Nanobody swaps against the CXXX repeat peptide modification system protein

The target is the CXXX repeat peptide modification system protein from Clostridium: MLGVLKVFKEKLGNLKLNEREEILMLLERKWALEELMDALDSQPYSDEEKKDLHIRIVADLEKNQVAYKKWMSDITEKYHWKIGDEARCKIDFNTSEIFIVQQSE
The starting binder is a nanobody, numbered here sequentially along its chain: QVQLVESGGGLVQAGGSLRLSCAASESISSGHAVGWFRQAPGPEREFVATIFIPRGRTYYRNSVKGRFTISRDNAKNTVYLQMNNMKPEDTAVYYCAATREIDFDPFQGYDYWGQGTQVTVSS

Predicted complex (target, then binder):
Amino acid sequence: MLGVLKVFKEKLGNLKLNEREEILMLLERKWALEELMDALDSQPYSDEEKKDLHIRIVADLEKNQVAYKKWMSDITEKYHWKIGDEARCKIDFNTSEIFIVQQSE
Amino acid sequence: QVQLVESGGGLVQAGGSLRLSCAASESISSGHAVGWFRQAPGPEREFVATIFIPRGRTYYRNSVKGRFTISRDNAKNTVYLQMNNMKPEDTAVYYCAATREIDFDPFQGYDYWGQGTQVTVSS
């Protein structure tokens, strides 16, 4: 019998204002970097300029991802939440509720 | 459960304008992201624009930036896509999508989808 992967969403709790604002800044930075990456193909840069900009954008995205992982680690440790390594979060920025989304096996 | 209904699609000449509306059955004014996606003939639906409601920040696919504007009217529970200087490559079915909870990936995690509205740009 083959197993069926299922996406699971669970409320973990509520973020404090500073915690919510920290993740909001990281999210907005990610969106801005994705916009810059998308823009590279439509600009009149030389191949070398595109390569240089691409490397810089990727490096900044990696730094932002590291900061996101640290934020998740800090928040889950602070509140003693248990989450899987591949879990993603979703946040209701109106209520400050945080949810974990993960696949179960 | 939020229902989304798109309207305002149709046929327009290149260089022309259309305004799409996305009406929601419940309040989408707080804690939501609302976006527009489109699907031309071909395998993939592509991101067009989103409005990130906690701060009202907007994001656009680069090919529409400066030509398209996403906006909202909280009193009417409606999000708009104003499309100016339209080009034949803008021809697609346009979908409105929304979510209450924001994923860290800005192009996925939309829980609610409209049925789509056809936009055709003739040369």
């Amino acid at each position: 019998m083959l197993g069926v992967l299922k996406v699971f969403k669970e409320k973990l709790g509520n973020l404090k204002l500073n915690e919510r604002e920290e993740i909001l800044m990281l999210l907005e930075r990610k969106w801005a970097l994705e916009e810059l990456m998308d823009a590279l193909d439509s600009q009149p840069y030389s191949d070398e300029e595109k390569k240089d900009l691409h490397i810089r954008i990727v490096a900044d995205l990696e730094k932002n991802q590291v900061a996101y992982k640290k934020w998740m680690s800090d928040i889950t440790e602070k509140y003693h939440w248990k989450i899987g390594d591949e879990a993603r979060c979703k946040i209701d920025f109106n209520t400050s509720e945080i949810f974990i989304v993960q696949q179960s096996e | 459960q939020v229902q989304l209904v798109e309207s305002g699609g149709g046929l327009v000449q290149a260089g022309g304008s259309l305004r799409l509306s996305c009406a929601a059955s419940e309040s989408i004014s707080s804690g939501h992201a609302v976006g527009w996606f489109r699907q031309a003939p071909g395998p993939e639906r592509e991101f067009v624009a989103t409005i990130f409601i906690p701060r009202g920040r907007t994001y656009y696919r680069n090919s529409v930036k400066g030509r398209f504007t996403i906006s909202r009217d909280n009193a009417k529970n409606t999000v708009y896509l104003q499309m100016n200087n339209m080009k034949p490559e803008d021809t697609a079915v346009y979908y409105c999508a929304a979510t209450r909870e924001i994923d860290f990936d800005p192009f996925q995690g939309y829980d609610y989808w409209g049925q789509g509205t056809q936009v055709t740009v003739s040369s």
All structures and outcomes below are computed, not measured: the effect of each sequence change was inferred from how a structure prediction model scored the interface.

The first mutant carried F52L/P106I/D111N, one swap in CDR2 and two in CDR3. It was far inferior to the parent by the score, and the model could not place it confidently, so its new contacts are unreadable. In the parent, F52 lay against the target's L24, L27, W31 and F93, P106 rested on W31, and D111 formed a salt bridge with K90. Asparagine has no charge to keep that last pairing, which may have contributed. The parent stayed.

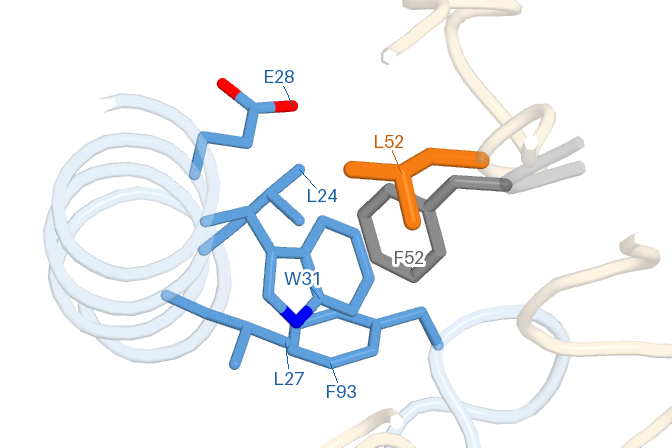
Close-up of F52L, with the old side chain in gray, the new one in orange and the target's L24, L27, E28, W31 and F93 in blue. Only one of the repeated predictions is pictured each time, with dashes for its possible hydrogen bonds; only those that persist from model to model count as bonds in the text.

Next came G31H/I102A/F107H, with one change in CDR1 and two in CDR3. This mutant was expected to hurt badly, again without a trustworthy pose. The parent's I102 packed against the target's L27 and F93 and paired backbone to backbone with I91, while G31 and F107 only grazed the target. Alanine is much smaller than isoleucine, so lost hydrophobic contact at 102 is a plausible cause, though the histidines cannot be excluded. The parent was kept.

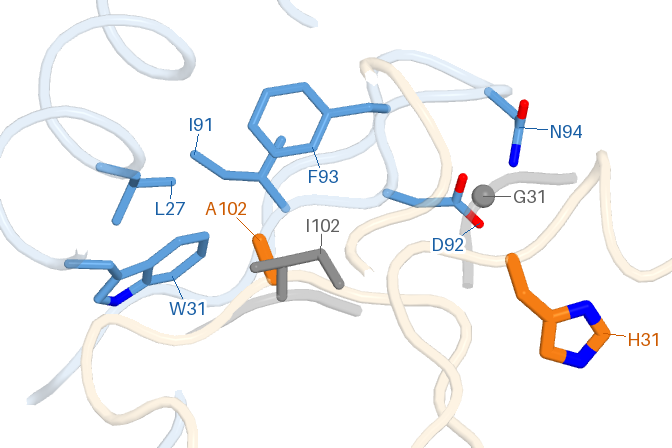
Close-up of I102A and G31H beside the target's L27, W31, I91, D92, F93 and N94.

R55L/I102N paired a CDR2 swap with another CDR3 change at 102. It underperformed the parent in silico by a wide margin, and no reliable pose emerged. R55 had bridged the target's acidic E21 and E28 while packing on L24 and E28; leucine cannot form those salt bridges. At 102, a polar asparagine replaced a side chain that sat on L27 and F93. Either change could have weakened the predicted interface, and the parent remained in place.

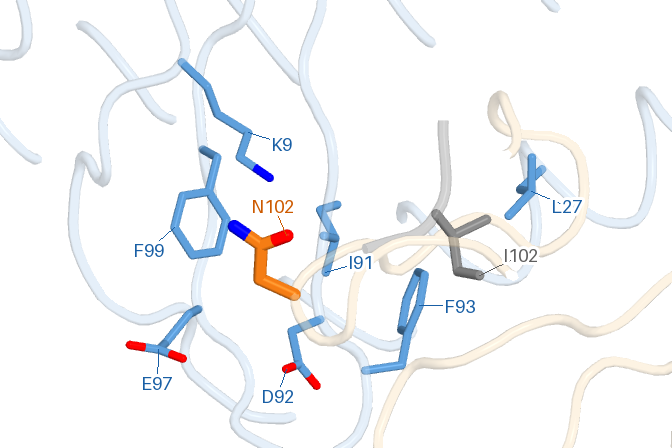
Close-up of I102N, laid onto the earlier design's pose, with the target's K9, L27, I91, D92, F93, E97 and F99.

The E101S/I102P mutant changed two neighbors in CDR3, and its predicted affinity was sharply reduced, once more with no dependable pose. E101 had formed a salt bridge with the target's K9 and packed along K90, I91, D92 and F99. I102 supplied its usual hydrophobic contacts and the backbone pairing with I91. Proline lacks the backbone hydrogen for a normal strand-like pairing, so it is a reasonable suspect, but E101S changed at the same time. The parent did not change.

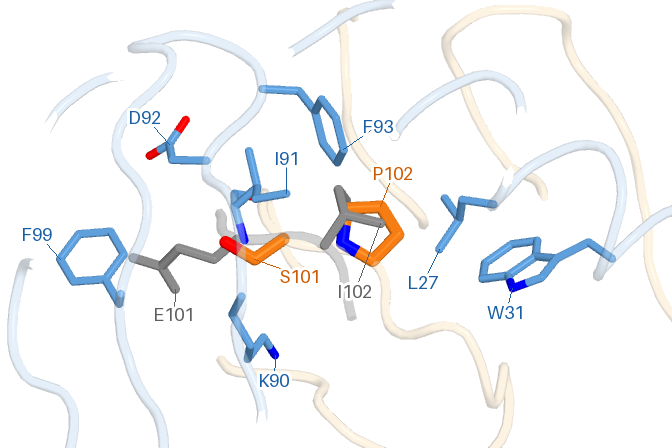
Close-up of E101S and I102P near the target's L27, W31, K90, I91, D92, F93 and F99.

P54V/I102L/D103S touched CDR2 once and CDR3 twice. By the score it was far inferior, and its pose could not be trusted. In the parent, P54 packed on the target's F93, I102 on L27 and F93, and D103 made a salt bridge with R88 while lying against K90. Serine cannot replace that charge, a possible part of the loss; leucine at 102 is close to isoleucine in size and character. The parent carried on.

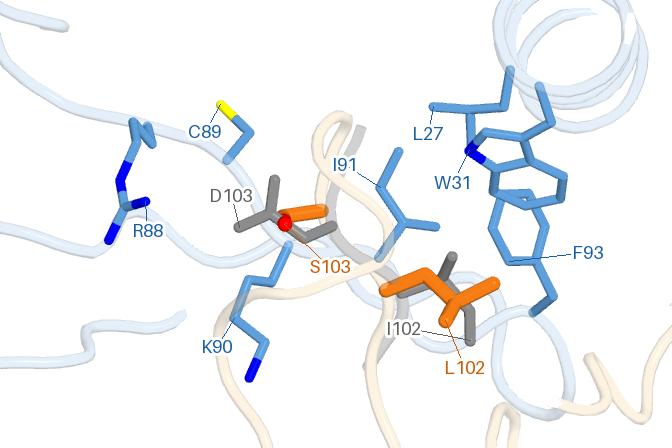
Close-up of I102L and D103S with the target's L27, W31, R88, C89, K90, I91 and F93.

S30G/T58Q/R100L spread its swaps over CDR1, CDR2 and CDR3. It too was expected to cost a great deal of affinity, and the model had no confidence in its placement. S30 had hydrogen-bonded to the target's N94, whereas T58 merely brushed E35 and R100 brushed I91 and D92. Glycine removes the serine hydroxyl, but that one change seems small beside so large a predicted drop, and the contacts do not settle the matter. The parent held.

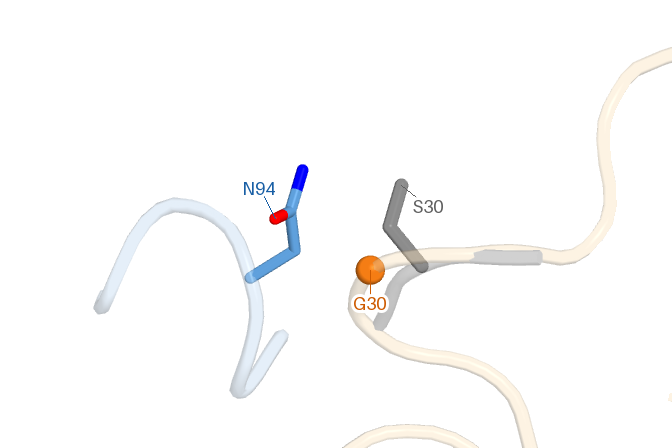
Close-up of S30G, laid onto the earlier design's pose, with the target's N94.

H32N/I102L/F107K made one swap in CDR1 and two in CDR3. This mutant outperformed the parent in silico and became the new parent. H32 had made no steady contact, but N32 hydrogen-bonded to the target's D92 and to the backbone of F93. L102 kept the packing on L27 and F93 and the backbone pairing with I91, and K107 stayed loosely near E34. F52 lost its contact with L27, and R55 its packing on E28. The new polar contacts at 32 probably helped, although the three swaps were not separated.

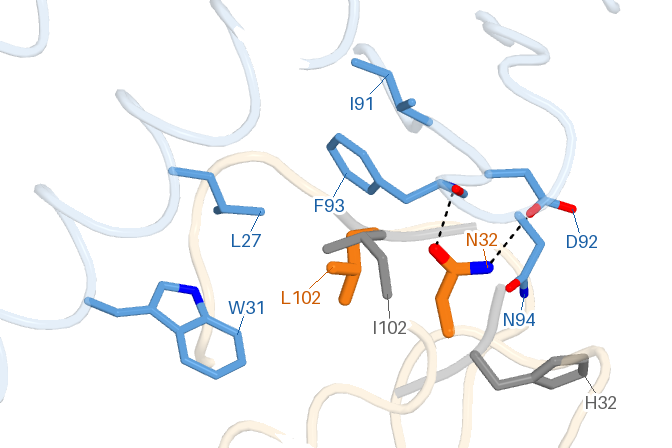
Close-up of I102L and H32N with the target's L27, W31, I91, D92, F93 and N94.

S30Y/N32A/Y59N then altered CDR1 twice and CDR2 once, and it was far inferior to the new parent. Y30 kept the backbone hydrogen bond to the target's N94. A32, however, lost every contact N32 had made with D92 and F93, and N59 only skimmed W31, where Y59 had packed on both W31 and E35. Losing the amide at 32 and the aromatic ring at 59 may explain the predicted fall, but their shares are unknown. A new salt bridge from the binder's R100 to D92 did not compensate. The parent stayed.

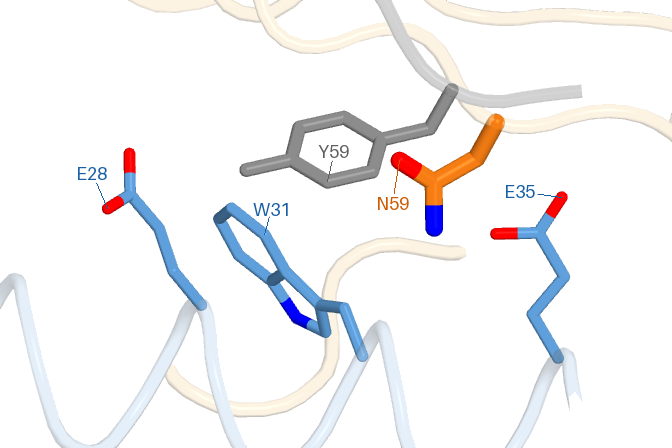
Close-up of Y59N with the target's E28, W31 and E35.

With E101V/Q108N/D111E, all three swaps fell in CDR3, and the mutant was expected to reduce affinity, though less drastically. V101 packed on the target's R88 and K90 but gave up the salt bridge with K9 and the contacts with I91, D92 and F99. N108 lost a hydrogen bond to R88, while E111 preserved the salt bridge with K90. Elsewhere, N32 lost its hydrogen bond to D92. Fewer polar contacts overall may account for the decline. The parent was retained.

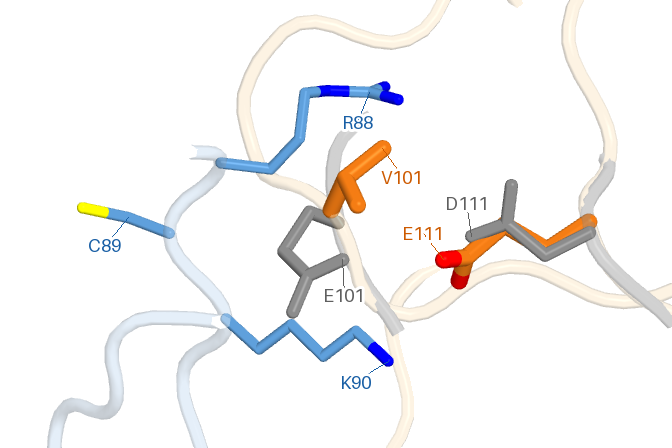
Close-up of E101V and D111E, the old binder laid onto the new pose, with the target's R88, C89 and K90.

P54V/F104E/P106L combined one CDR2 swap with two in CDR3, and its score was about level with the parent's. V54 packed on the target's F93, and L106 rested on W31 as P106 had. The larger change was at 104: F104 had covered I23, L26, L27, K30 and Y68, while E104 kept only K30 and added backbone hydrogen bonds to K30 and W31. Those bonds may have offset the lost hydrophobic contact. The parent was not replaced.

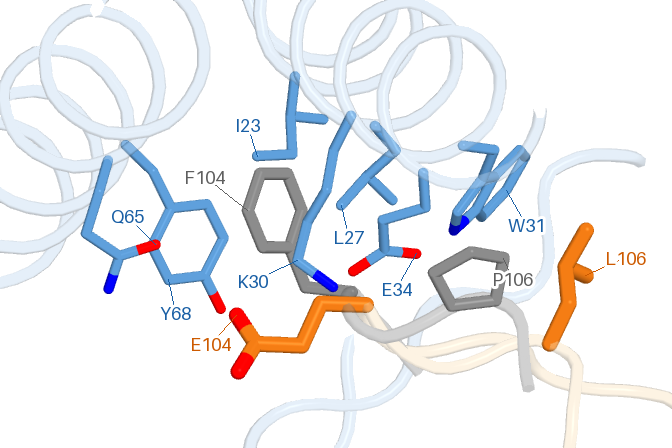
Close-up of F104E and P106L with the target's I23, L27, K30, W31, E34, Q65 and Y68.

D103G/F104Q/P106L changed three CDR3 positions and was superior to the parent by the score, so it was carried forward. G103 gave up the salt bridge with the target's R88. Q104 still packed on L27, K30 and Y68, made backbone hydrogen bonds to K30 and W31, and hydrogen-bonded to Q65. L106 again sat on W31. Glutamine's mix of reach and polarity may suit this partly polar patch, although the result belongs to the trio.

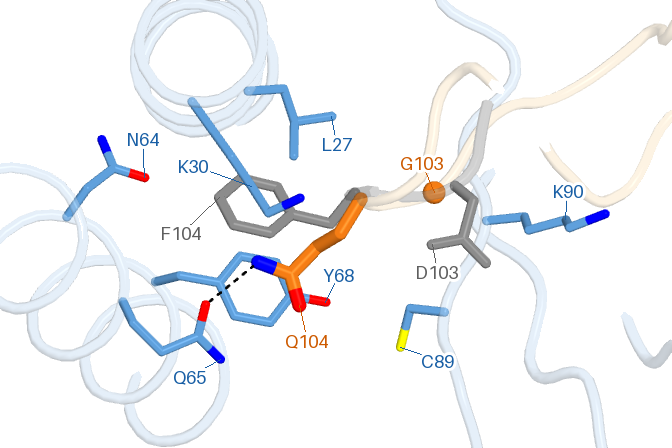
Close-up of F104Q and D103G with the target's L27, K30, N64, Q65, Y68, C89 and K90.

N32Y/P54R/Q104F took one position from each CDR, and it underperformed the parent by a large margin in silico. Y32 packed on the target's F93 but lost the hydrogen bonds to D92 and the F93 backbone. R54 gained contacts with L24, F93 and N94, yet came close to the like-charged R20. F104 packed on I23, L27 and Y68 without the bond to Q65. The whole pose shifted, so no single contact explains the drop; the lost polar contacts at 32 may have contributed. The parent stood.

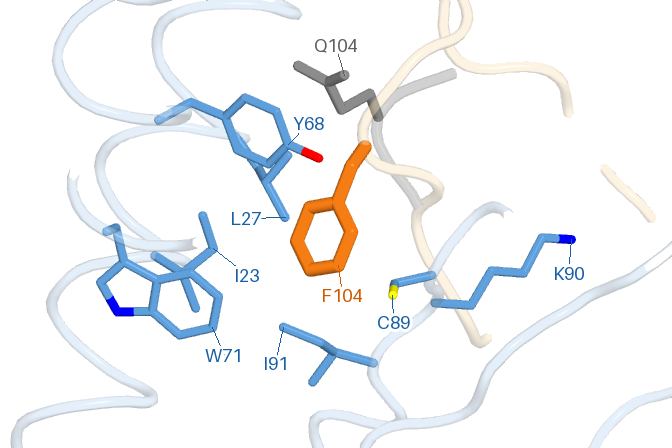
Close-up of Q104F with the target's I23, L27, Y68, W71, C89, K90 and I91.

G31F/F52V placed a larger side chain in CDR1 and a smaller one in CDR2. It was expected to enhance affinity and became the parent. The contacts do not make the reason obvious: F31 barely met the target's N94, and V52 kept W31 but not L24 or F93. In return, the binder's S29 gained a backbone hydrogen bond to N94, and L102 packed on F93. D111 lost a salt bridge with K9. The gain is best credited to the pair.

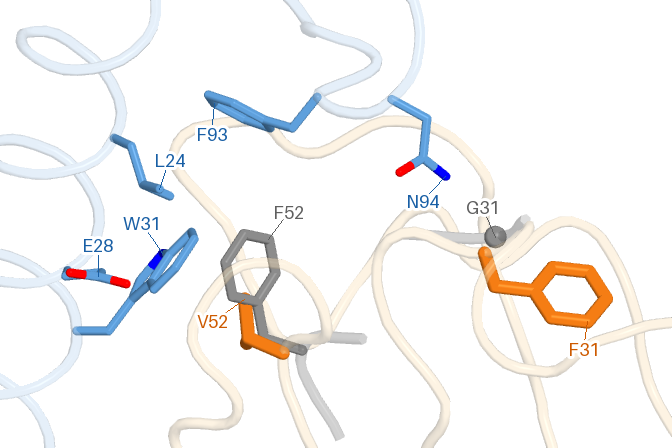
Close-up of F52V and G31F with the target's L24, E28, W31, F93 and N94.

R55K/G103D/G109E, one swap in CDR2 and two in CDR3, was predicted to leave affinity roughly unchanged. K55 kept the target's L24 and a salt bridge with E28 but lost the one with E21. D103 gained salt bridges with R88 and K90, while E109 lost the backbone hydrogen bond to K90. Gains and losses in charge pairing may have balanced out. The parent remained.

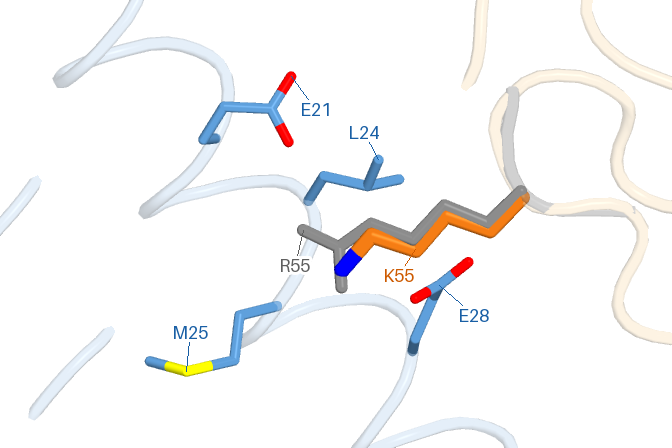
Close-up of R55K with the target's E21, L24, M25 and E28.

S29H/E101L/G103E, with one change in CDR1 and two in CDR3, likewise scored much as the parent did. H29 kept the backbone hydrogen bond to the target's N94. L101 packed on K9, K90, I91, D92 and F99 but could not make E101's salt bridge with K9, whereas E103 formed new ones with R88 and K90. One acid was in effect traded for another nearby, which may be why little changed. The parent was kept.

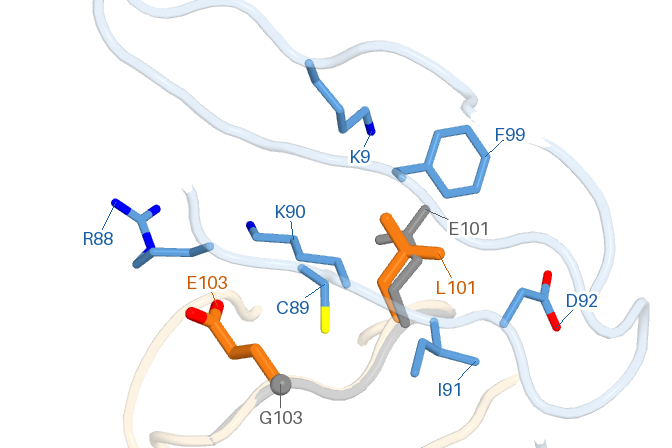
Close-up of E101L and G103E with the target's K9, R88, C89, K90, I91, D92 and F99.

L102Y/G103T/L106N altered three CDR3 residues, and a severe loss of affinity was predicted, with no confident placement. L102 had packed on the target's W31 and F93 and paired with I91 through its backbone; L106 had rested on W31; G103 made only light contacts. Tyrosine is bulkier than leucine, and asparagine is a poor hydrophobic partner for W31, so either may have hurt. The parent was unchanged.

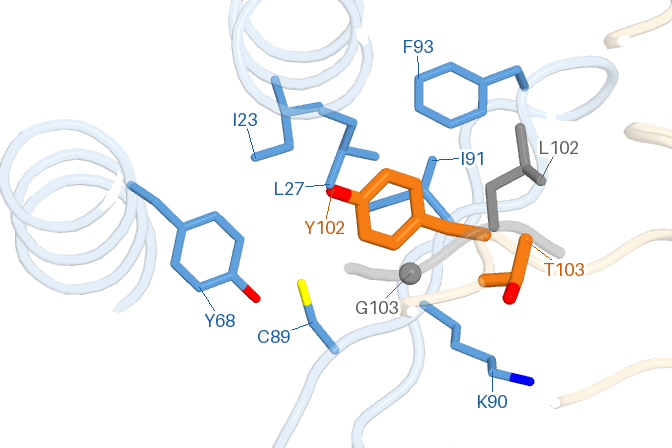
Close-up of L102Y and G103T, laid onto the earlier design's pose, with the target's I23, L27, Y68, C89, K90, I91 and F93.

V52I/R55K/L106F, two swaps in CDR2 and one in CDR3, came out neither better nor worse by the score. I52 and F106 both still packed on the target's W31, as their predecessors had. K55 touched L24 and E28 without R55's salt bridges, and the binder's N62 lost its packing on D38 and A39. The preserved hydrophobic contacts with W31 may have sustained the score. The parent stayed.

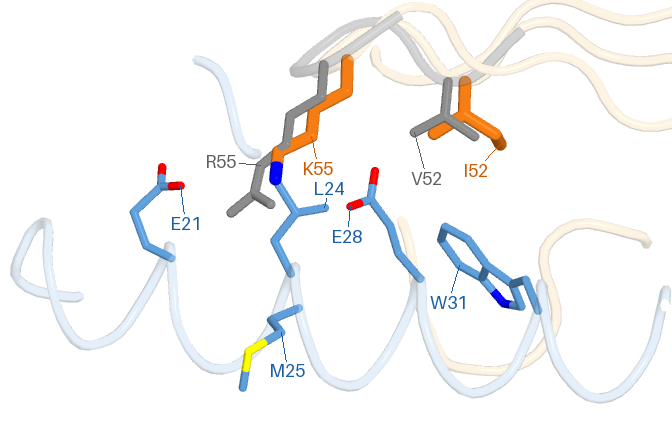
Close-up of R55K and V52I with the target's E21, L24, M25, E28 and W31.

R55M/E101I removed one charge from CDR2 and one from CDR3, and was expected to make no real difference. M55 packed on the target's L24 and E28 in place of the salt bridges with E21 and E28. I101 kept K90, I91, D92 and F99 but lost the salt bridge with K9. Retained hydrophobic contact may have made up for the missing charges. The parent did not move.

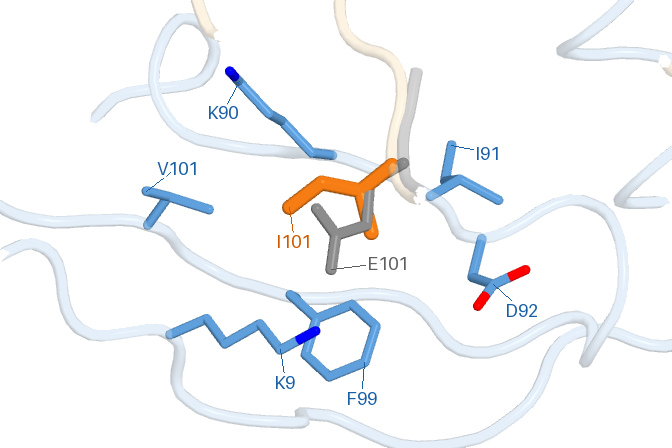
Close-up of E101I with the target's K9, K90, I91, D92, F99 and V101.

E101Q/G109A, both in CDR3, also matched the parent in silico. Q101 replaced the salt bridge with the target's K9 by a hydrogen bond and packed only on K90, while A109 lost the backbone hydrogen bond to K90. The binder's Q104 also let go of L27 and Q65. Glutamine's ability to stay hydrogen-bonded to K9 may have softened the change. The parent was retained.

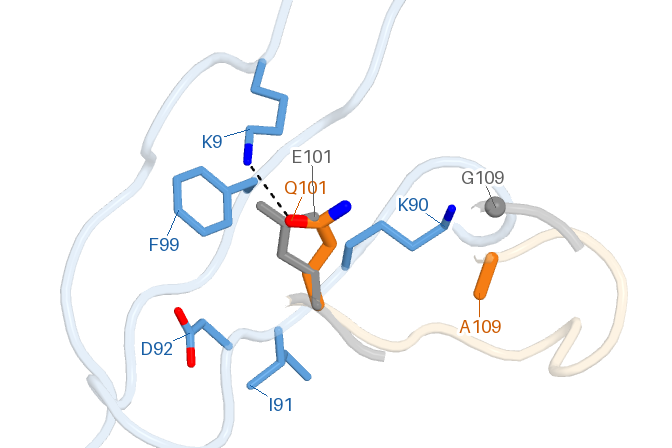
Close-up of E101Q and G109A with the target's K9, K90, I91, D92 and F99.

The best design overall was therefore the G31F/F52V mutant, which also carried H32N, I102L, D103G, F104Q, P106L and F107K. It was far superior to the starting nanobody by the score, with a confidently predicted interface: QVQLVESGGGLVQAGGSLRLSCAASESISSFNAVGWFRQAPGPEREFVATIVIPRGRTYYRNSVKGRFTISRDNAKNTVYLQMNNMKPEDTAVYYCAATRELGQDLKQGYDYWGQGTQVTVSS

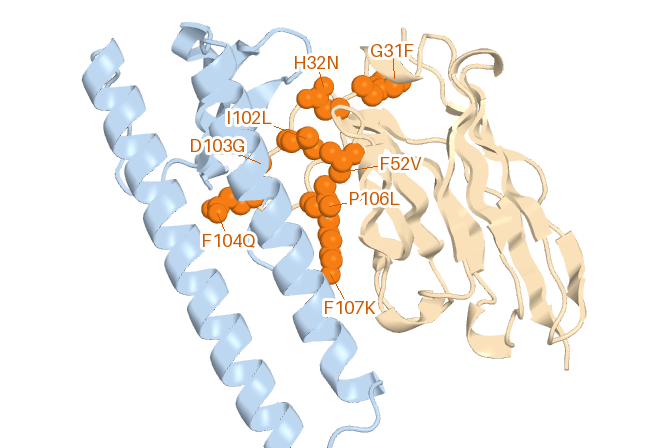
The whole final complex, with the target in pale blue, the binder in pale orange and the side chains that differ from the start as orange spheres.

Taken together, the predictions favor a binder that covers the target's hydrophobic L24, L27, W31 and F93 while meeting the polar and charged groups around them. Position 102 looks central: isoleucine or leucine packs on this patch and pairs with I91, while alanine, asparagine, proline and tyrosine all appeared in mutants that fell far behind, though never alone. At 32, asparagine is favored for its hydrogen bonds to D92 and F93; the groups containing alanine or tyrosine there did much worse. Y59 is worth keeping against W31, on the evidence of one mixed mutant.

Other positions look more forgiving. Position 52 accepted valine or isoleucine, and 106 accepted leucine or phenylalanine, all against W31. At 104, glutamine fits the patch around K30, Q65 and Y68, and glutamate was tolerated in one mixture. A basic residue at 55 suits E21 and E28, yet methionine scored about the same. E101 pairs with K9, but leucine, isoleucine and glutamine held level, so that salt bridge seems helpful rather than essential. Glycine, aspartate and glutamate were all workable at 103.

What the predictions advise against is a polar or poorly fitting residue at 102, loss of the asparagine at 32, and asparagine at 106 facing W31. Because nearly every swap was tested in company, these are leanings to be checked one change at a time.